# Designing an antibody against the Deferribacter peroxide stress regulator

Target, the peroxide stress regulator from Deferribacter: MKKQKEYILEVLKKNDLKATPQRVKILEILIDSGHTTIDEIYDEIKKELPSISLATVYSNINLLLKNNIIKTVKLSGSKILYEFNETDHIHLVCEICNSIKDIEIDENDIINFFEKAIGIKPKKFETTLYYICEKCQ

Starting antibody Fv, with heavy (HC) and light (LC) chains each numbered sequentially: VH: QVQLVQSGAEVKKPGASVKVSCKASGYTFTDYSMHWVRQAPGQGLEWMGETYPGEDYSTYNEKFKGKATMTRDTSTSTAYMELSSLRSEDTAVYYCTILKGFELYFGYWGQGTLVTVSS VL: DIVMTQTPLSLSVTPGQPASISCRSSQSLHNIGDINLLEWYLQKPGQSPKLLIYKVSDRFSGVPDRFSGSGSGTGFTLKISRVEAEDVGVYYCFQLLDTPRTFGGGTKLEIK

The two are predicted to dock like this:
Amino acid sequence: MKKQKEYILEVLKKNDLKATPQRVKILEILIDSGHTTIDEIYDEIKKELPSISLATVYSNINLLLKNNIIKTVKLSGSKILYEFNETDHIHLVCEICNSIKDIEIDENDIINFFEKAIGIKPKKFETTLYYICEKCQ
Amino acid sequence: QVQLVQSGAEVKKPGASVKVSCKASGYTFTDYSMHWVRQAPGQGLEWMGETYPGEDYSTYNEKFKGKATMTRDTSTSTAYMELSSLRSEDTAVYYCTILKGFELYFGYWGQGTLVTVSS
Amino acid sequence: DIVMTQTPLSLSVTPGQPASISCRSSQSLHNIGDINLLEWYLQKPGQSPKLLIYKVSDRFSGVPDRFSGSGSGTGFTLKISRVEAEDVGVYYCFQLLDTPRTFGGGTKLEIK
């Protein structure tokens, strides 16, 4: 977790954003929780930053969305969830136990493969592969 | 009742500094952000920045970074804004105001402090 | 920075007549919760600003119902159905979505 903070600082710097306590904490919450609502972020962040306002949380979420540092996840008939925006990756899902692995890959290799296979160069991709893990074999 | 009471008017010479105070009462001082707004003579309102009293941390409109320093004293429930290297263009009324919790507005304002910079 | 542009710069209104003030933002104020963080303040001569309207159309406590706000996205309007002498002052729109927080340039309301 100490390296997580260094990573957050690098992400903010790369996007020309100051590493304010509220921005760092918002990103820590999203990385730790995977996906959360704004209300959940506000309730959690007030535990460390009691002076923070809901308006400030909205402002920082909007800024992080504009910079593609975080993204929305919409669930059917429910509130909007937010999550940290990971780089392109492959999800490996076991068909038996439903465990999920995120695999980082060379994007160019995948893009080149699809370009050769279908004749269109994709701009981005999301891939889920289903397999049977070693524990379930 | 929420109240924000500011220090009195100041007359300063160019190059001096001034420290404006804003004493808060009627709420938990460390639970809400304190904001500063300026108004030059005949001009509109301009947001300068904010202090988070509970965290002893401040953020500034870039326009005022290096000019303004915003601090607070929790033992007296008082916020401060210091203006350095005063110029005639810094002549203005300076207001404090707060943003309470989940409220999405400035409902409470200080009475304003006139700072006059003249040679 | 989000620039807030008000029109007109000044109004002269006969008592009892309506008034309308426009505010335009350089970026959409629509946030992710379908809330536009747009507010209206009145500053009477010699006084601190006072909140009138928040979230585009919600009247603050004690504000008369002759004041109403409307709009979304980048365009917003404050209406006064019947102007009274006590309404004299400068009206400011204000956005709370982004930092720096920014006010419009103001609209001076006077009585004819």

All structures and binding outcomes here are computed predictions rather than measurements.

## Step 1: HC Tyr52Phe

Q: HC Tyr52, in CDR-H2, hydrogen-bonds to target Gln22 and rests against Ser51. Is Tyr52Phe expected to keep, gain or lose binding?

A: It is predicted to gain binding, and joins the working design. The hydrogen bond goes, but the ring contacts target Ser51, Ile52 and Thr56, while HC Tyr57 reaches target Thr20. Shedding the hydroxyl probably lets the ring settle more snugly.

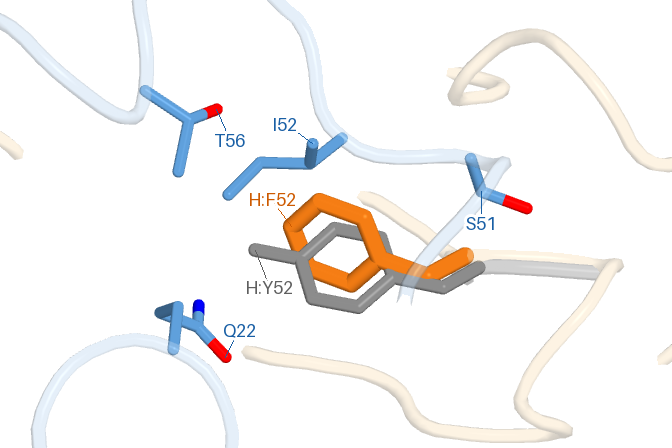
HC Tyr52Phe, with the old side chain gray, the new one orange, and target Gln22, Ser51, Ile52 and Thr56 blue. The close-ups each come from a single predicted structure, whose polar contacts are dashed; some don't hold up in repeat predictions, and the text doesn't count them.

## Step 2: HC Phe52Asp and LC Ile35Val

Q: HC Phe52 contacts target Ser51, Ile52 and Thr56; LC Ile35, in CDR-L1, meets target Tyr58. Should Phe52Asp and Ile35Val go into affinity maturation?

A: No; they seem to undermine predicted binding severely. No reliable bound arrangement emerges. Both trim nonpolar surface, and aspartate may bury a charge, but their effects cannot be separated.

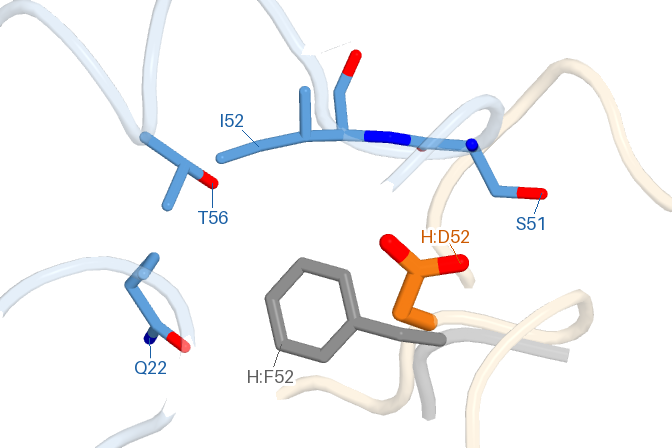
HC Phe52Asp with target Gln22, Ser51, Ile52 and Thr56.

## Step 3: LC Gly33Asp

Q: LC Gly33, in CDR-L1, grazes target Ile80 and Tyr82. Where does Gly33Asp land relative to the working design?

A: Far below it in predicted binding, with no dependable placement on the target. Glycine allows unusual backbone shapes, so the loop as it stands may struggle to accommodate aspartate.

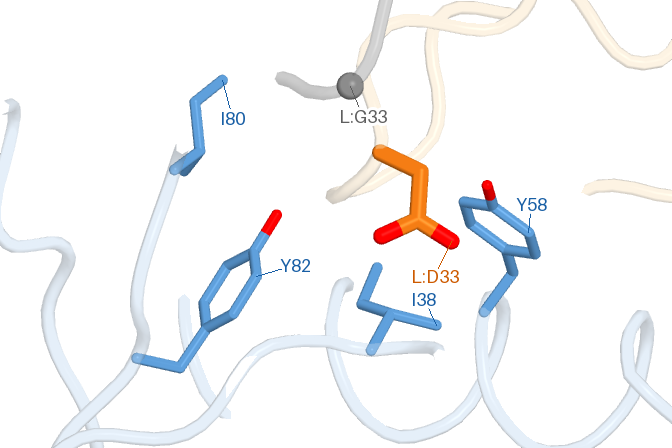
LC Gly33Asp overlaid on the earlier pose, with target Ile38, Tyr58, Ile80 and Tyr82.

## Step 4: HC Tyr32Leu

Q: HC Tyr32, in CDR-H1, only brushes target Ser51. Would Tyr32Leu disrupt binding?

A: Yes, predicted binding is badly disrupted, and the antibody's position becomes uncertain. So faint an original contact does not explain the loss.

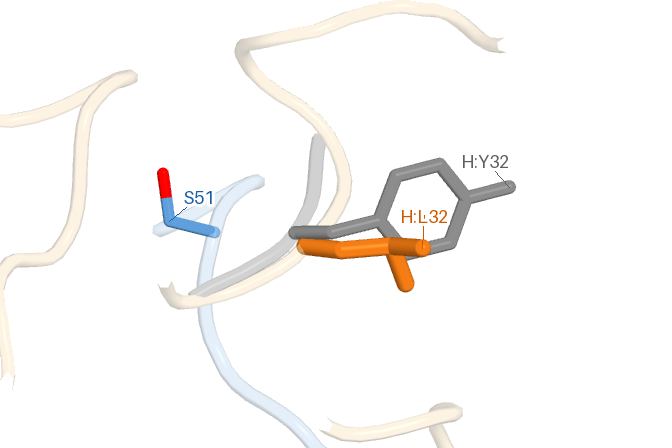
HC Tyr32Leu overlaid on the earlier pose, with target Ser51.

## Step 5: HC Tyr32Phe and HC Leu104Gly

Q: HC Tyr32 skims target Ser51, while HC Leu104, in CDR-H3, lies against target Leu54 and Ala55. Are Tyr32Phe and Leu104Gly together expected to keep, gain or lose binding?

A: They are expected to lose binding. HC Phe32 still skims target Ser51, but HC Gly104 makes no lasting contact. Hydrogen bonds from HC Glu55 to target Ser51 and from LC Gln27 to target Lys66 also disappear. Lost leucine packing is a plausible cause, though neither change is tested alone.

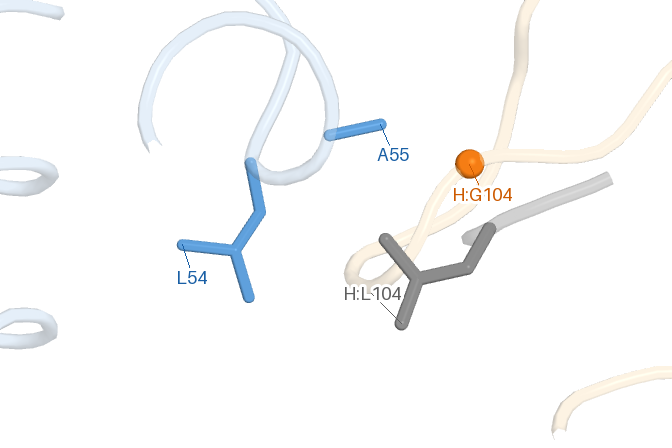
HC Leu104Gly with target Leu54 and Ala55.

## Step 6: HC Leu99Tyr

Q: HC Leu99, in CDR-H3, sits against target Ser53. Should Leu99Tyr be carried forward?

A: No; it seems to weaken modelled binding greatly. The complex has no trustworthy arrangement, perhaps because the larger, rigid ring crowds this target loop.

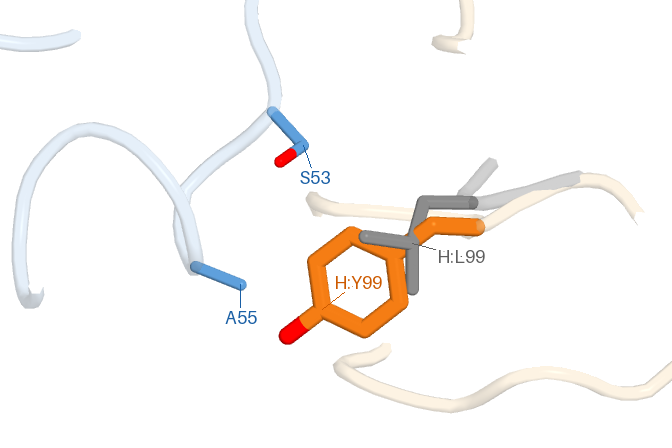
HC Leu99Tyr overlaid on the earlier pose, with target Ser53 and Ala55.

## Step 7: LC His30Pro and LC Gly33Asp

Q: In CDR-L1, LC His30 has no consistent target contact, and LC Gly33 grazes target Ile80 and Tyr82. Where does His30Pro with Gly33Asp land relative to the working design?

A: Far above it in predicted binding, and both changes are kept. LC Pro30 just reaches target Asn62. LC Asp33 nestles against target Ile38 and Tyr58 and hydrogen-bonds to Tyr82 through both backbone and side chain. HC Glu55 loses its bond to the target Ser51 side chain.

The same aspartate fares poorly alone in step 3, so proline, which restricts the backbone, may shape the loop to present it. Proline alone is untested.

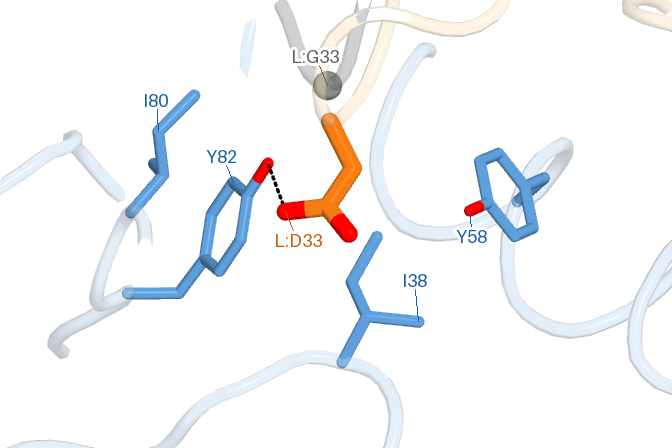
LC Gly33Asp with target Ile38, Tyr58, Ile80 and Tyr82.

## Step 8: LC Ile32Tyr and LC Asp34Met

Q: In the same loop, LC Ile32 leans on target Tyr58 and Asn62, and LC Asp34 brushes target Ile80. Would Ile32Tyr with Asp34Met disrupt binding?

A: Yes, computed binding falls sharply. LC Tyr32 adds contact with target Leu65 and a hydrogen bond to Asn62, while LC Met34 has no steady partner. Other hydrogen bonds form too, but LC Asp33 loses its packing against target Ile38 and Tyr58 and its backbone bond to Tyr82. The new contacts may come at the expense of a better loop fit, with either change responsible.

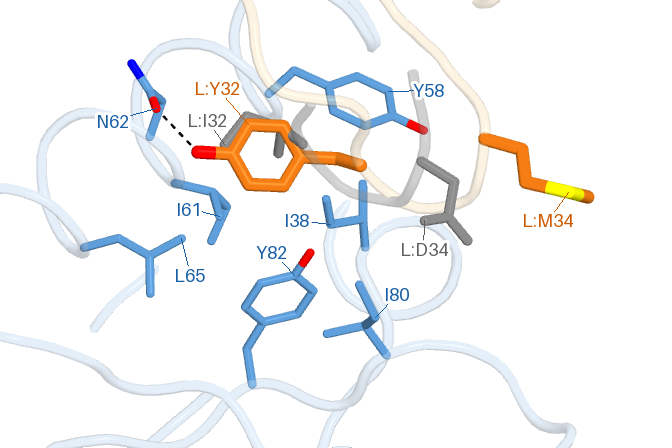
LC Ile32Tyr and Asp34Met with target residues including Tyr58, Asn62, Leu65, Ile80 and Tyr82.

## Step 9: HC Asp31Leu

Q: The backbone of HC Asp31, in CDR-H1, hydrogen-bonds to target Lys46. Is Asp31Leu likely to keep, gain or lose binding?

A: It is predicted to lose binding. Leucine rests on target Pro50 instead. HC Glu55 regains its bond to target Ser51, and LC Asp33 and LC Leu97 add contacts with target Tyr58. These gains apparently do not offset losing the original hydrogen bond and a negative charge near lysine.

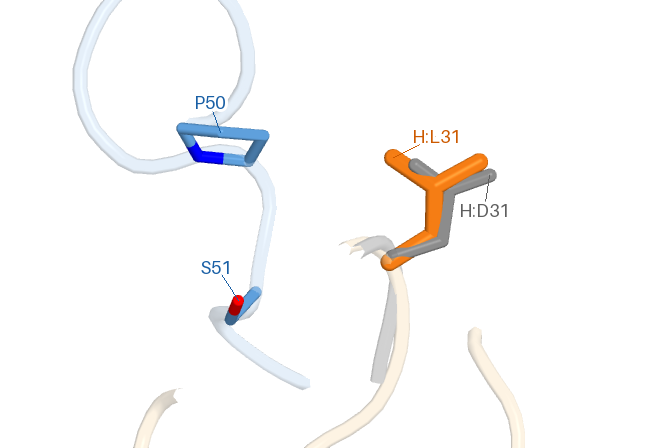
HC Asp31Leu with target Pro50 and Ser51.

## Step 10: HC Tyr32Leu

Q: HC Tyr32 still only skims target Ser51. With CDR-L1 now altered, should Tyr32Leu go into affinity maturation?

A: No; it seems to undermine predicted binding heavily. Leucine keeps the faint contact, but LC Asp33 loses its packing against target Tyr58 and its backbone bond to Tyr82. The branched side chain may indirectly shift how the antibody sits.

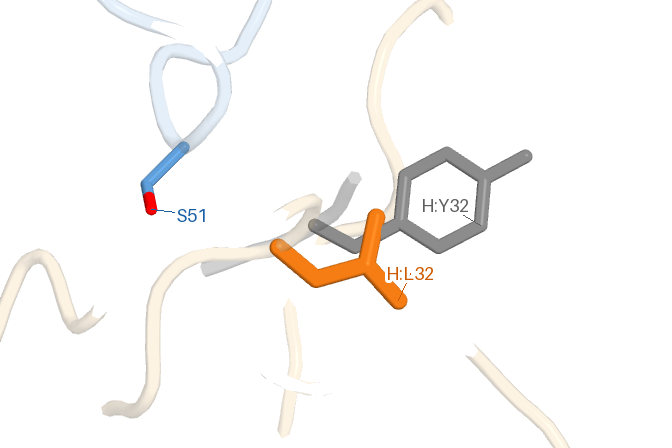
HC Tyr32Leu with target Ser51.

## Step 11: HC Ser33Tyr and HC Gly54Ala

Q: HC Ser33, in CDR-H1, and HC Gly54, in CDR-H2, both hydrogen-bond to target Ser51 through their backbones. Where does Ser33Tyr with Gly54Ala stand against the working design?

A: Far below it in modelled binding, with no convincing bound position. Backbone bonds require a close approach, which added bulk at either site could obstruct.

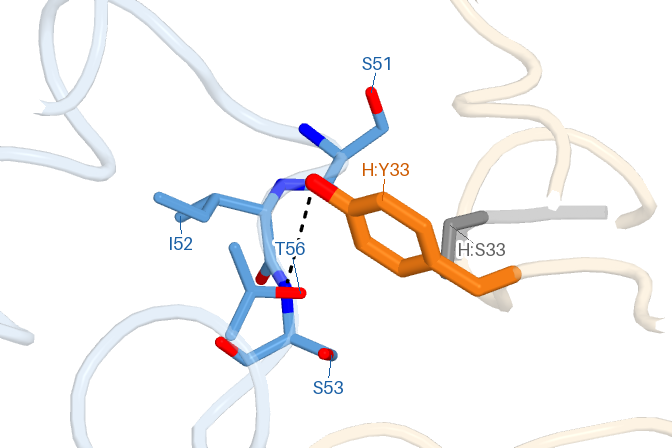
HC Ser33Tyr with target Ser51, Ile52, Ser53 and Thr56.

## Step 12: LC Ile32Thr and LC Leu97Phe

Q: LC Ile32 contacts target Tyr58 and Asn62. LC Leu97, in CDR-L3, also meets target Asn62, and its backbone hydrogen-bonds to Ser59. Would Ile32Thr with Leu97Phe disrupt binding?

A: Yes, severe disruption is predicted, and the complex cannot be placed reliably. Threonine offers less nonpolar surface and phenylalanine may crowd the target helix; either could be responsible.

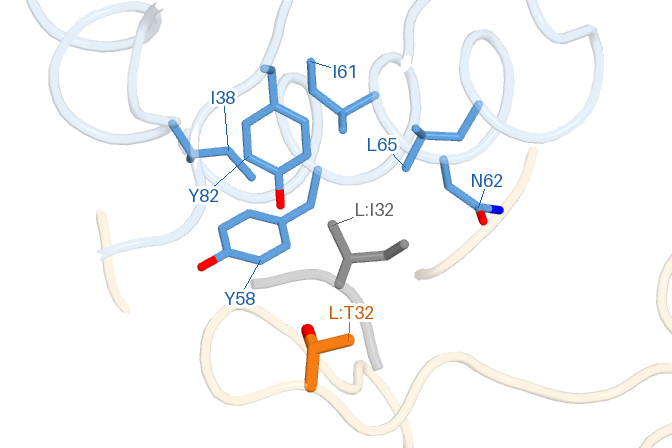
LC Ile32Thr overlaid on the earlier pose, with target residues including Tyr58, Ile61 and Asn62.

## Step 13: LC Leu37Lys

Q: LC Leu37, in CDR-L1, presses against target Tyr58. Is Leu37Lys expected to keep, gain or lose binding?

A: A large loss is expected. Lysine still reaches target Tyr58, but packing disappears between HC Glu55 and target Ser51, LC Ile32 and target Asn62, and LC Asp33 and target Ile38. A charge in this nonpolar cluster probably unsettles the wider interface.

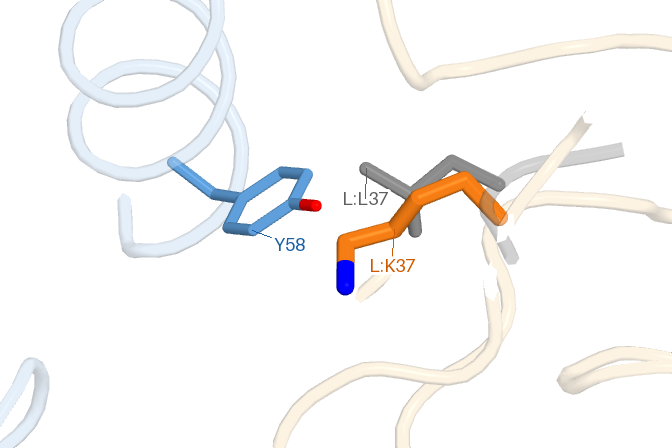
LC Leu37Lys with target Tyr58.

## Step 14: HC Ser33Phe

Q: HC Ser33 shares a backbone-to-backbone hydrogen bond with target Ser51. Should Ser33Phe be carried forward?

A: No; it seems to cut predicted binding drastically, leaving no credible bound arrangement. Together with step 11, this suggests that the position lacks room for an aromatic ring.

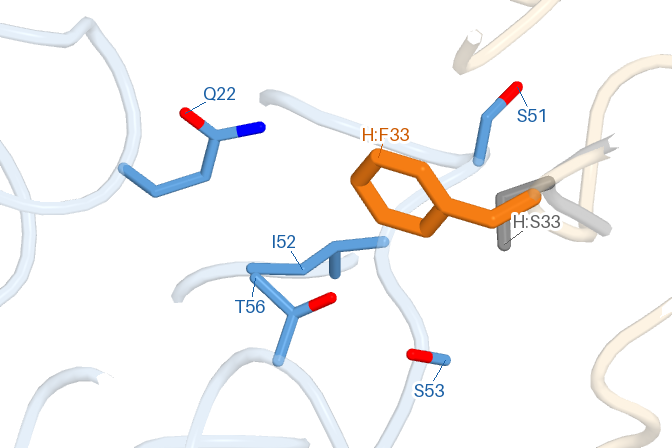
HC Ser33Phe overlaid on the earlier pose, with target Gln22, Ser51, Ile52, Ser53 and Thr56.

## Step 15: HC Tyr32Gly

Q: HC Tyr32 makes only glancing contact with target Ser51. Where does Tyr32Gly land relative to the working design?

A: Above it in predicted binding, so the change is kept. Glycine brushes target Pro50 and Ser51, HC Leu99 moves from target Ser53 to Ala55, and HC Asp31 loses its bond to target Lys46. These contacts do not clearly explain the gain; glycine may permit a loop shape that tyrosine and leucine resist.

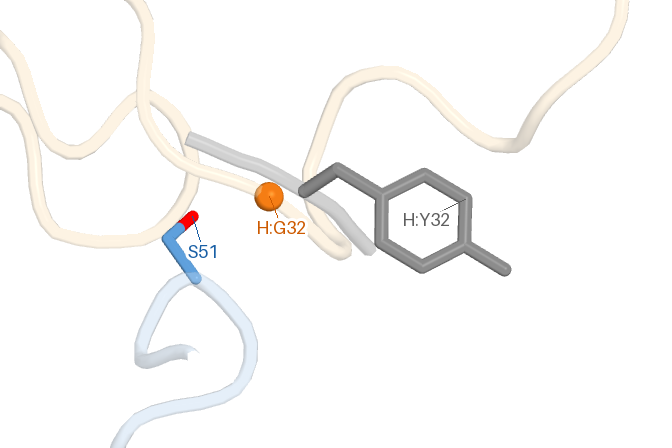
HC Tyr32Gly with target Ser51.

## The resulting design

The best design overall carries HC Tyr32Gly, HC Tyr52Phe, LC His30Pro and LC Gly33Asp. It is predicted to bind far better than the start, and its interface is modelled with confidence.

Final sequence: VH: QVQLVQSGAEVKKPGASVKVSCKASGYTFTDGSMHWVRQAPGQGLEWMGETFPGEDYSTYNEKFKGKATMTRDTSTSTAYMELSSLRSEDTAVYYCTILKGFELYFGYWGQGTLVTVSS VL: DIVMTQTPLSLSVTPGQPASISCRSSQSLPNIDDINLLEWYLQKPGQSPKLLIYKVSDRFSGVPDRFSGSGSGTGFTLKISRVEAEDVGVYYCFQLLDTPRTFGGGTKLEIK

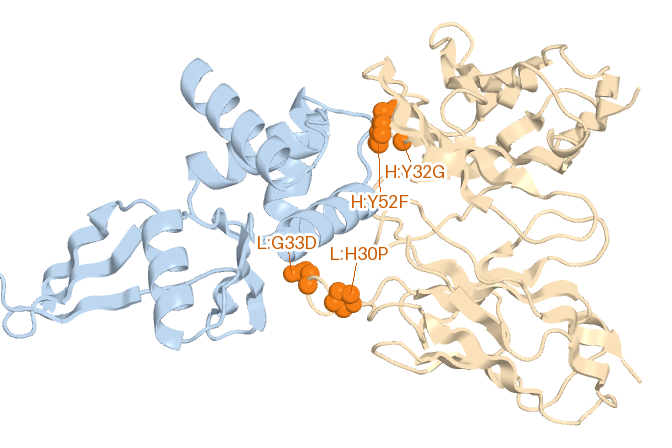
The whole final complex, with the target pale blue, the binder pale orange and side chains that differ from the start as orange spheres.

## What this target wants from a binder

Around target Ser51, the predictions favor a close approach, with backbone hydrogen bonds from HC Thr30 and HC Gly54. They prefer phenylalanine at HC 52, glycine at HC 32, a small serine at HC 33 and aspartate over leucine at HC 31. Nearby, nonpolar HC Leu99, HC Phe102 and HC Leu104 cover target Leu54 and Ala55.

Around target Tyr58, they favor aliphatic side chains at LC 32, 35 and 37. Aspartate at LC 33 bonds to target Tyr82, but is favored only alongside LC Pro30. CDR-L3 supplies hydrogen bonds to target Ser59 and a salt bridge from LC Asp98 to target Lys66.

The predictions disfavor aromatic rings at HC 33 and HC 99, leucine at HC 32 and lysine at LC 37. Changes that add contacts while disturbing the fit of LC Asp33 also look best avoided.